# Designing a nanobody against a Cyanovirin-N domain-containing protein

The target was a Cyanovirin-N domain-containing protein from Pleosporaceae.

Target sequence: MHLPTPISTLLLLATSTLAYDSISFTTWNCTDCSPVPGTFCSVNTRSQLPPNLCIPMWNGSTYIRTFDATIPSCQVNLYLEDDCTGAAEVHRENGGRCETKGPTNSFQITC

Starting nanobody, numbered sequentially rather than by an antibody scheme: QVQLVESGGGLVQPGRSLRLSCAASGYTVSTKAHAWYRQAPGKQRELVASIFTSGRTNYADSVKGRFTISRDNGKNTVYLQMNSLKPEDTAVYYCNVNFNDYWGQGTQVTVSS

Predicted structure:
């Protein structure tokens, strides 16, 4: 008795997460990246973004998960300024473990 | 109420130019960063160009030297000047502010012979 796992689902996830030399991340305004039933929680996912391109973002999240780095040196650089200037808050892939993040108005992926 | 209205798309031959407009209402464009994104059929939406509150800009590699993002604070409008258009620039173009919260309807650009 075996119900095969849908292999096509795994292949789709792999192809969508490996399209670019990049790292994927998701931000949350929910505690520990977990929605509480009956509450609103803003969740914003970024994937397949080109590296070395400064991207403005909404500063409404306090948590981040990083995942699916295509190269081990890929990192997400978060900035208080909206133009990726100043000091970076760095997040590297950790298998999607929820981390806190500081105020952020832009980000840039470097590999 | 924040609104963004894109216009200026159309069908053009390769090598020609278009200027897209993003008319904003409900806020002042100089107080926020803006970006143009595009989405071709079957592809994910990608960043094309950004203009930051400082007035600095950046561009995706595929459009550097051909596209220019700018803003006119008197008209409360953000522009994308697209020169030397190529078939791979064919997409719906979207103007965005506060990334993820405010999107316009998009304007279609089609580059073909």
């Amino acid at each position: 008795m075996h119900l095969p796992t849908p292999i096509s689902t795994l292949l789709l996830l792999a192809t969508s997460t490996l399209a670019y030399d990049s790292i994927s991340f998701t931000t949350w305004n929910c505690t520990d990246c977990s929605p509480v039933p009956g509450t609103f929680c803003s969740v914003n996912t970024r994937s397949q973004l080109p590296p070395n391109l400064c991207i403005p973002m909404w500063n409404g999240s306090t948590y981040i998960r990083t995942f699916d780095a295509t190269i081990p040196s890929c990192q997400v650089n978060l900035y208080l300024e909206d133009d990726c200037t100043g000091a970076a808050e760095v997040h590297r892939e950790n298998g999607g473990r929820c981390e806190t993040k500081g105020p952020t108005n832009s980000f840039q992926i470097t590999c | 109420q924040v609104q963004l209205v894109e216009s200026g798309g159309g069908l053009v031959q390769p090598g020609r130019s278009l200027r897209l407009s993003c008319a904003a209402s409900g806020y002042t464009v100089s107080t926020k960063a803006h970006a143009w994104y595009r989405q071709a059929p079957g592809k994910q939406r990608e960043l094309v160009a950004s203009i930051f509150t400082s007035g600095r800009t950046n561009y995706a590699d595929s459009v550097k030297g051909r596209f220019t993002i700018s803003r006119d604070n008197g008209k409360n409008t953000v522009y994308l000047q697209m020169n030397s258009l190529k078939p791979e620039d064919t997409a719906v173009y979207y103007c965005n502010v506060n990334f993820n919260d405010y999107w316009g309807q998009g304007t279609q650009v089609t580059v073909s012979s």

All structures and binding effects described here were computed, not measured.

## Round 1: A33W/F52R/N98F

The binder's Ala33, in CDR1, packed against target Pro56 and Asp82. Its Phe52, in CDR2, lay against target Cys54, Pro56, Asp82 and Asp83, while Asn98, in CDR3, grazed target Trp58. Predicted binding after A33W/F52R/N98F was far worse than that of the parent, the best design so far. No reliable pose emerged. Crowding by tryptophan or loss of the phenyl ring could have been responsible.

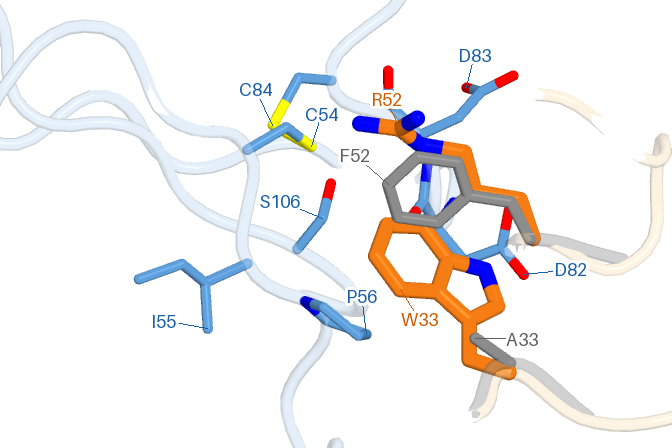
F52R and A33W overlaid on the parent's pose near target Cys54, Pro56, Asp82 and Asp83, with old side chains gray, new ones orange and target residues blue. Each close-up shows one of several predicted models, with close polar atoms joined by dashes; the description keeps to bonds found in a majority of the models.

## Round 2: T53S/S54N/F99Y

In CDR2, Thr53 packed against target Asp82 and hydrogen-bonded to it through backbone and side chain, while Ser54 brushed target Asp83. Phe99, in CDR3, had no consistent contact. With T53S/S54N/F99Y, predicted binding went up, and this became the parent.

Ser53 kept the hydrogen bonding without the packing, Asn54 gained a hydrogen bond to Asp83, and Tyr99 lightly touched target Trp58. An amide reaching a carboxylate plausibly helped, although no replacement was tested alone.

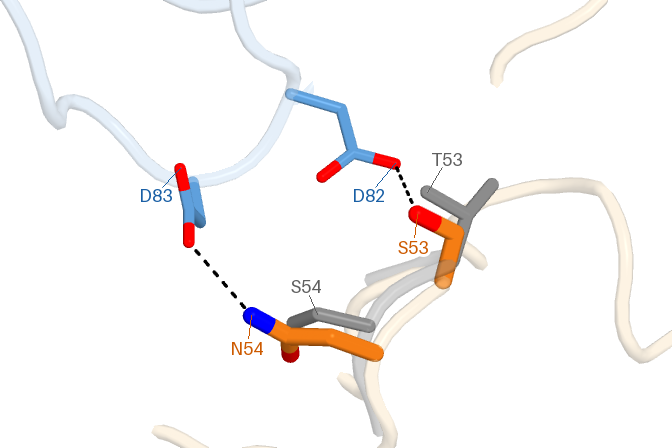
T53S and S54N beside target Asp82 and Asp83.

## Round 3: F52Y

The binder's Phe52 rested against target Cys54, Pro56, Asp82 and Asp83. Compared with the parent, the F52Y variant showed a large loss of predicted affinity. It could not be placed with confidence. Tyrosine adds only a hydroxyl, so this site seemed to leave little room for a polar extension.

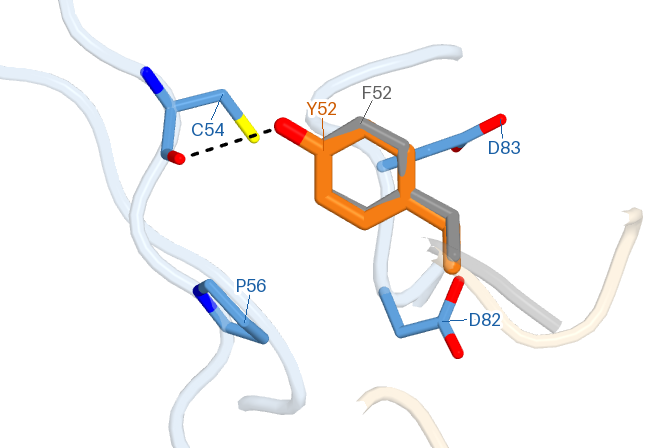
F52Y with target Cys54, Pro56, Asp82 and Asp83.

## Round 4: S53K/N54H/R56Y

The binder's Ser53 hydrogen-bonded to target Asp82, Asn54 did so to target Asp83, and Arg56, also in CDR2, formed a salt bridge with Asp83. Introduced together, S53K/N54H/R56Y were a major setback for modelled binding. No dependable pose was found. Changing all these partners of the aspartates probably disrupted a polar network that adding a lysine could not restore.

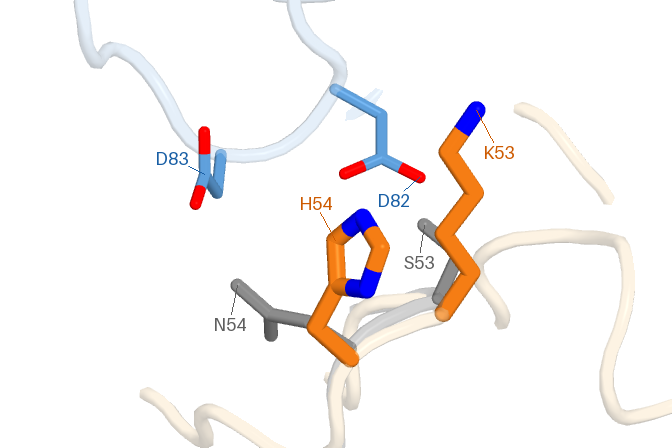
S53K and N54H superimposed on the parent's pose, near target Asp82 and Asp83.

## Round 5: A35S/S53N/Y59L

The binder's Ala35 (CDR1) and Tyr59 (CDR2) only skimmed target Pro56 and Leu53, respectively, while Ser53 hydrogen-bonded to target Asp82. Predicted binding after A35S/S53N/Y59L was about on par with that of the parent, which was retained.

Ser35 and Leu59 remained marginal, and Asn53 kept only the backbone bond to Asp82. The side-chain bond thus appeared dispensable, unless the other replacements compensated.

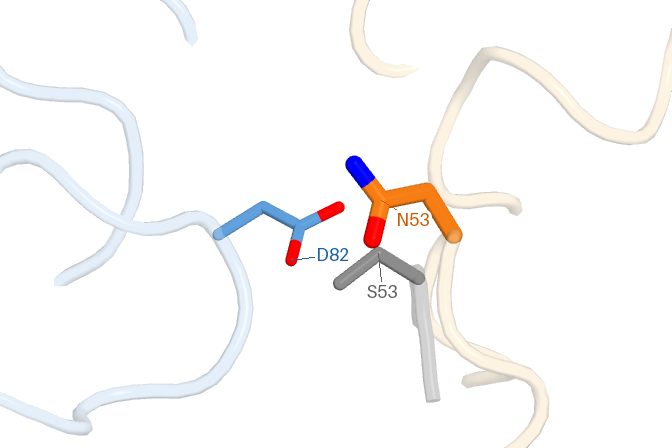
S53N next to target Asp82.

## Round 6: K32Y/N100D

Lys32, in CDR1, made glancing contact with target Asp82, as did Asn100, in CDR3, with target Trp58. With K32Y/N100D, computed binding rose, and both replacements were carried forward. Tyr32 and Asp100 touched the same residues just as lightly, so the contacts did not explain the gain.

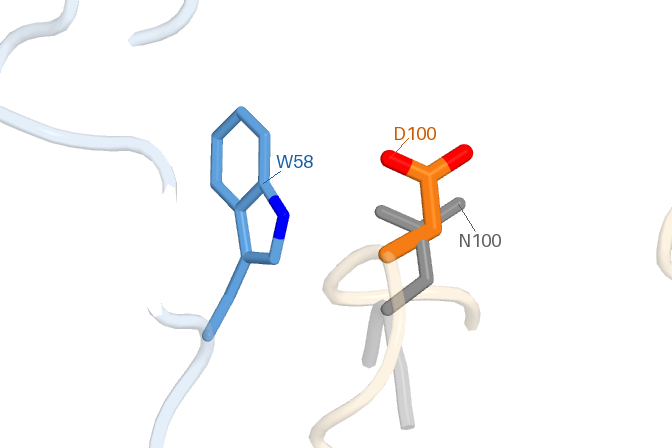
N100D beside target Trp58.

## Round 7: F52Y

In the new parent, Phe52 still packed against target Cys54, Pro56, Asp82 and Asp83. Relative to that parent, the binder carrying F52Y showed a steep fall in predicted affinity.

This time a pose was available. Tyr52 kept the packing and hydrogen-bonded to the backbone of target Cys54, but the binder's Asn58, in CDR2, lost its own bond to that backbone. The hydroxyl apparently displaced an existing partner, so a new hydrogen bond brought no net benefit.

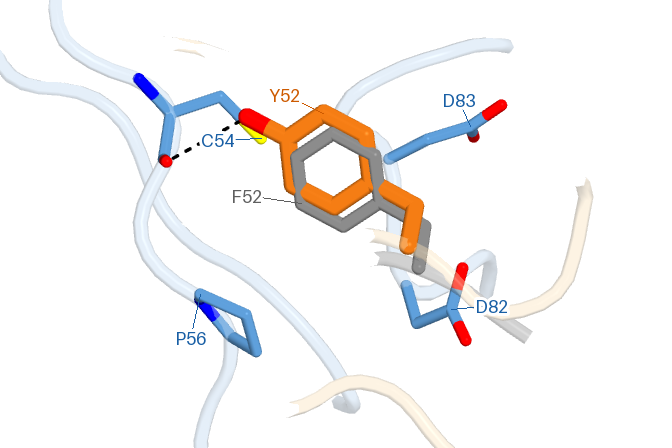
F52Y among target Cys54, Pro56, Asp82 and Asp83.

## Round 8: D100I

The binder's Asp100 sat at the edge of target Trp58, scarcely touching it. D100I was an improvement for predicted binding and gave the next parent.

Ile100 was equally peripheral, but the neighboring Asp101 gained a hydrogen bond to target Ser42, while the binder's Asn98 lost one to the backbone of target Met57. The benefit may have been indirect, with removal of an adjacent negative charge letting Asp101 settle more favorably.

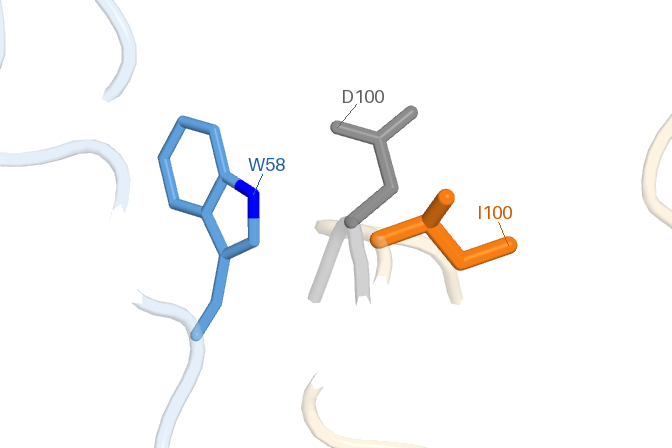
D100I next to target Trp58.

## Round 9: Y32F/F52Y

The binder's Tyr32 grazed target Asp82, and Phe52 covered target Cys54, Pro56, Asp82 and Asp83. Modelled binding after Y32F/F52Y was much weaker than the parent's.

Phe32 stayed marginal, while Tyr52 again took over the bond to the Cys54 backbone from the binder's Asn58. Since F52Y alone had done similar harm, it was the likelier cause.

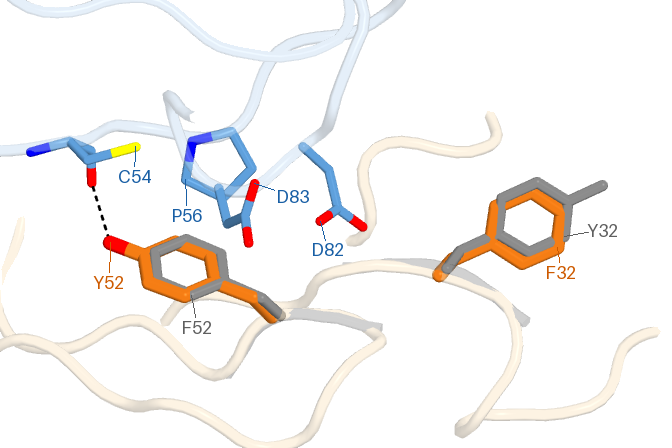
F52Y and Y32F with target Cys54, Pro56, Asp82 and Asp83.

## Round 10: R56L/Y99K/I100R

The binder's Arg56 packed against target Asp83 and formed a salt bridge with it, while Tyr99 and Ile100 brushed target Trp58. With R56L/Y99K/I100R, predicted binding dropped sharply, and no credible pose remained. Leucine cannot pair with a carboxylate, which offered one explanation, but the new positive charges in CDR3 could also have contributed.

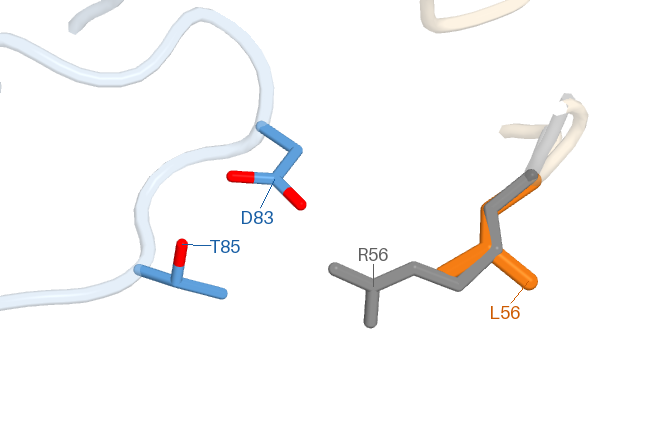
R56L laid over the parent's pose, near target Asp83 and Thr85.

## Round 11: F52L/S53V

The binder's Phe52 lay across target Cys54, Pro56 and the aspartate pair, and Ser53 hydrogen-bonded to Asp82. Against the parent, the F52L/S53V variant showed a large loss of computed affinity. Its placement was uncertain. Leucine lacks a flat ring and valine lacks a hydroxyl, so both packing and polar contact may have suffered.

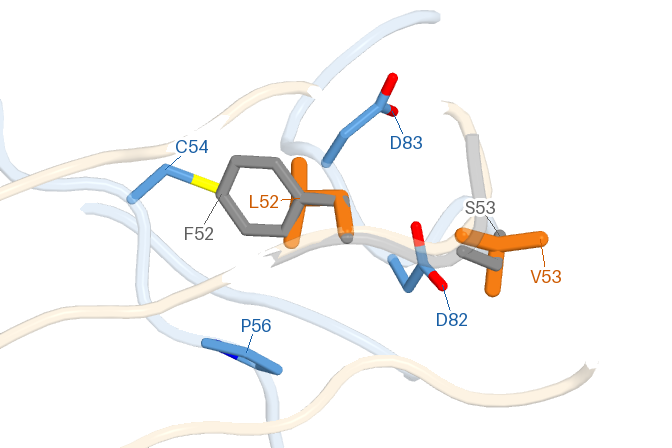
F52L and S53V overlaid on the parent's pose, with target Cys54, Pro56, Asp82 and Asp83.

## Round 12: F52V

The binder's Phe52 spanned the target surface from Cys54 and Pro56 to Asp82 and Asp83. On its own, F52V was a severe setback for predicted binding, leaving no trustworthy pose. Hydrophobicity alone seemed insufficient here, and valine was probably too short to cover the same surface.

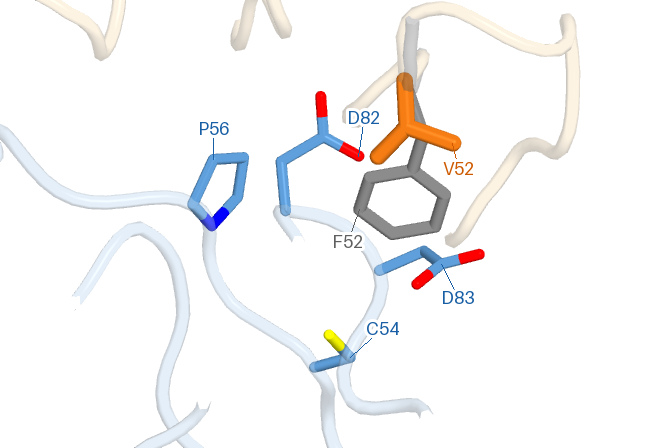
F52V superimposed on the parent's pose, near target Cys54, Pro56, Asp82 and Asp83.

## Round 13: F52H/Y59A

The binder's Phe52 packed against target Cys54, Pro56, Asp82 and Asp83, while Tyr59 skimmed target Leu53. Predicted binding after F52H/Y59A was far below the parent's.

The pose shifted. His52 lost contact with Cys54, kept the other packing and hydrogen-bonded to the Asp82 backbone. Ala59 remained marginal, and the backbone of the binder's Tyr99 gained a bond to target Trp58. The smaller, more polar ring probably fitted less well, though Y59A could not be excluded as a cause.

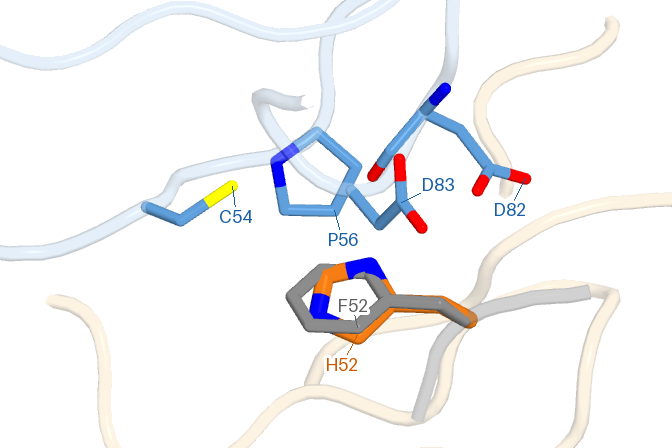
F52H with target Cys54, Pro56, Asp82 and Asp83.

## Round 14: Y99Q/D101E

In CDR3, Tyr99 grazed target Trp58, while Asp101 packed against it and hydrogen-bonded to target Ser42 and Asn44. With Y99Q/D101E, modelled binding went down.

Gln99 gained hydrogen bonds to target Trp58, through its own backbone, and to target Asn59. Glu101 kept the packing but lost the bonds to Ser42 and Asn44. Its extra methylene likely carried the carboxylate out of position, a cost the new bonds seemed not to repay.

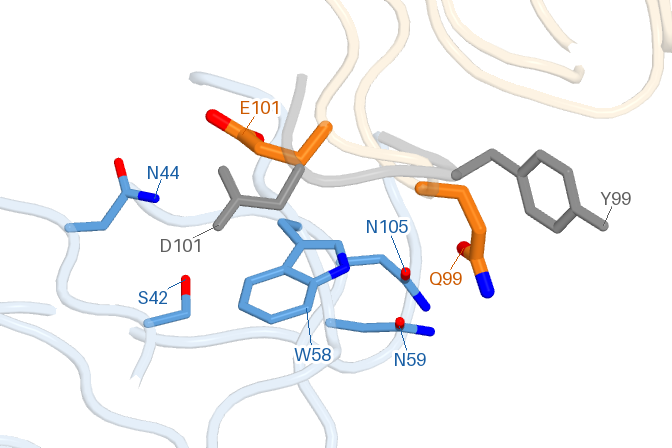
D101E and Y99Q near target Ser42, Asn44, Trp58 and Asn59.

## Round 15: A33Y/N54K/D101L

The binder's Ala33 fitted against target Pro56 and Asp82, Asn54 hydrogen-bonded to target Asp83, and Asp101 engaged target Ser42, Asn44 and Trp58. Compared with the parent, the A33Y/N54K/D101L variant lost much of its predicted affinity and had no reliable pose. A large ring at position 33 may have crowded the interface, and leucine could not make the hydrogen bonds of Asp101, but the effects were not separable.

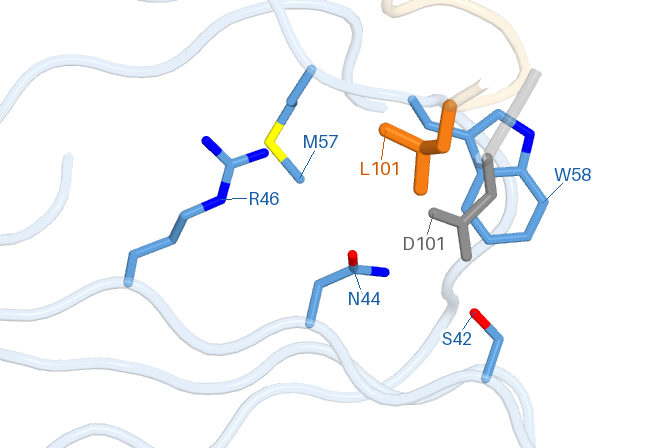
D101L laid over the parent's pose, near target Ser42, Asn44, Arg46, Met57 and Trp58.

## Round 16: F52S/S53I/I100V

The binder's Phe52 covered target Cys54, Pro56, Asp82 and Asp83, Ser53 hydrogen-bonded to Asp82, and Ile100 brushed target Trp58. Together, F52S/S53I/I100V were a major setback for computed binding. The complex could not be modelled confidently. Given the result with F52V, loss of the ring may have been enough to account for this.

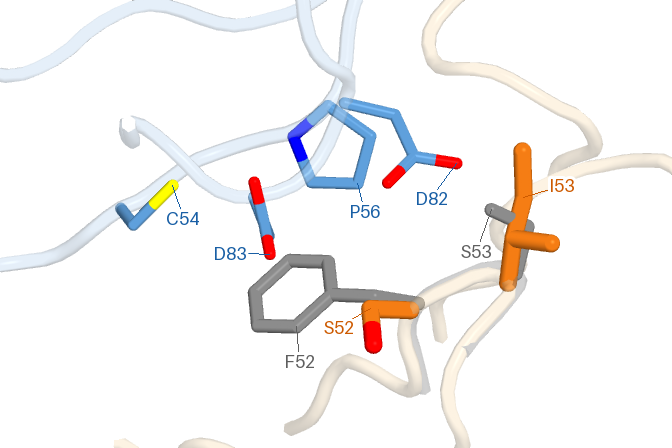
F52S and S53I overlaid on the parent's pose, with target Cys54, Pro56, Asp82 and Asp83.

## Round 17: N54V/Y99S

The binder's Asn54 hydrogen-bonded to target Asp83, and Tyr99 lightly touched target Trp58. Predicted binding after N54V/Y99S was far poorer than the parent's.

Val54 merely grazed Asp83, Ser99 stayed peripheral, and the binder's Asp101 lost its bond to target Ser42. New hydrogen bonds joined the binder's Ala33 backbone to target Asp82 and its Asn98 to the backbone of target Asn105. The lost bonds apparently mattered more, consistent with a useful role for Asn54, although Y99S may have shared responsibility.

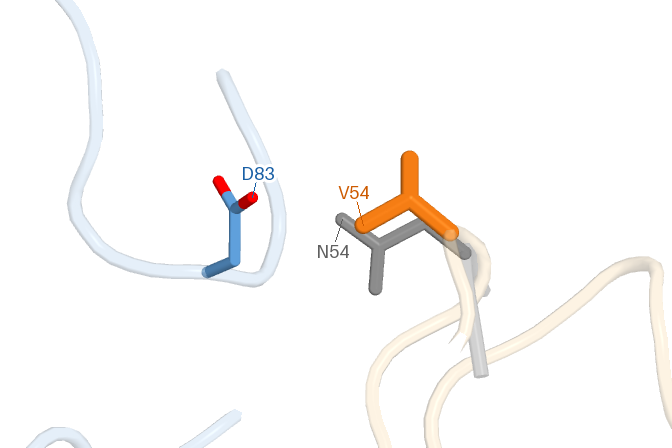
N54V beside target Asp83.

## Round 18: F52Y

The parent's Phe52 packed against target Cys54, Pro56, Asp82 and Asp83. With F52Y, now without an accompanying replacement at position 32, predicted binding fell steeply.

Tyr52 preserved the packing and bonded to the Cys54 backbone, again at the expense of the binder's Asn58. The recurrence suggested that the hydroxyl itself was poorly tolerated, although this exchange alone did not fully explain so large a loss.

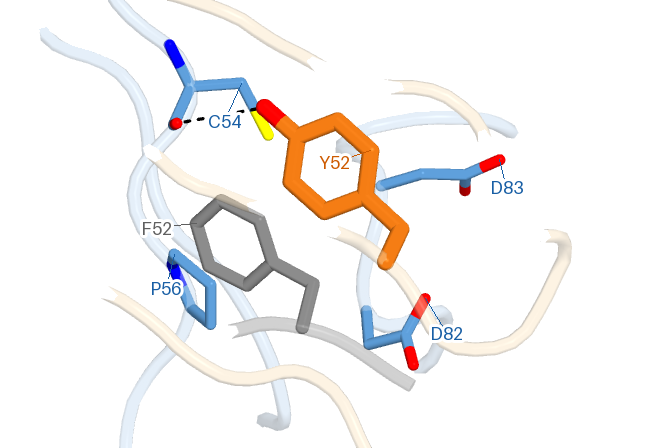
F52Y against target Cys54, Pro56, Asp82 and Asp83.

## The final design and what the target favored

The best design came from round 8 and differed from the start by K32Y/T53S/S54N/F99Y/N100I. It had a confidently modelled interface and was predicted to bind far better than the starting nanobody.

Final sequence: QVQLVESGGGLVQPGRSLRLSCAASGYTVSTYAHAWYRQAPGKQRELVASIFSNGRTNYADSVKGRFTISRDNGKNTVYLQMNSLKPEDTAVYYCNVNYIDYWGQGTQVTVSS

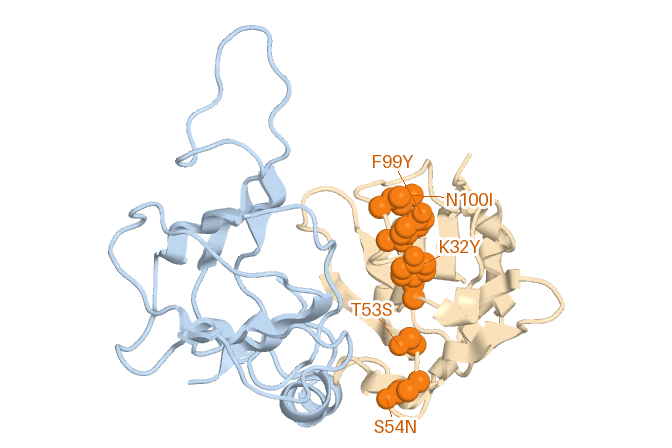
The whole final complex, with the target pale blue, the binder pale orange and side chains that differ from the start as orange spheres.

The predictions favored a CDR2 built around Phe52, its ring lying against target Cys54, Pro56, Asp82 and Asp83, with the binder's Asn58 left to bond to the Cys54 backbone. Beside them, target Asp82 and Asp83 suited hydrogen-bond donors and a positive charge: serine, or apparently asparagine, at binder position 53, asparagine at 54 and arginine at 56. A small Ala33 fitted against target Pro56 and Asp82.

In CDR3, the predictions favored the short carboxylate of Asp101 facing target Ser42 and Asn44, with isoleucine preferred to aspartate at position 100. The binder's Asn98 packed against target Pro56 and Met57. Framework contacts, never varied, placed Leu47 against target Leu53 and Ile55 and linked Gln44 to target Ser47.

The clearest thing to avoid was replacing Phe52, even with tyrosine. On weaker evidence from combined replacements, the predictions also disfavored bulky rings at position 33, nonpolar side chains at 53, 54 and 56, and a longer or nonpolar residue at 101.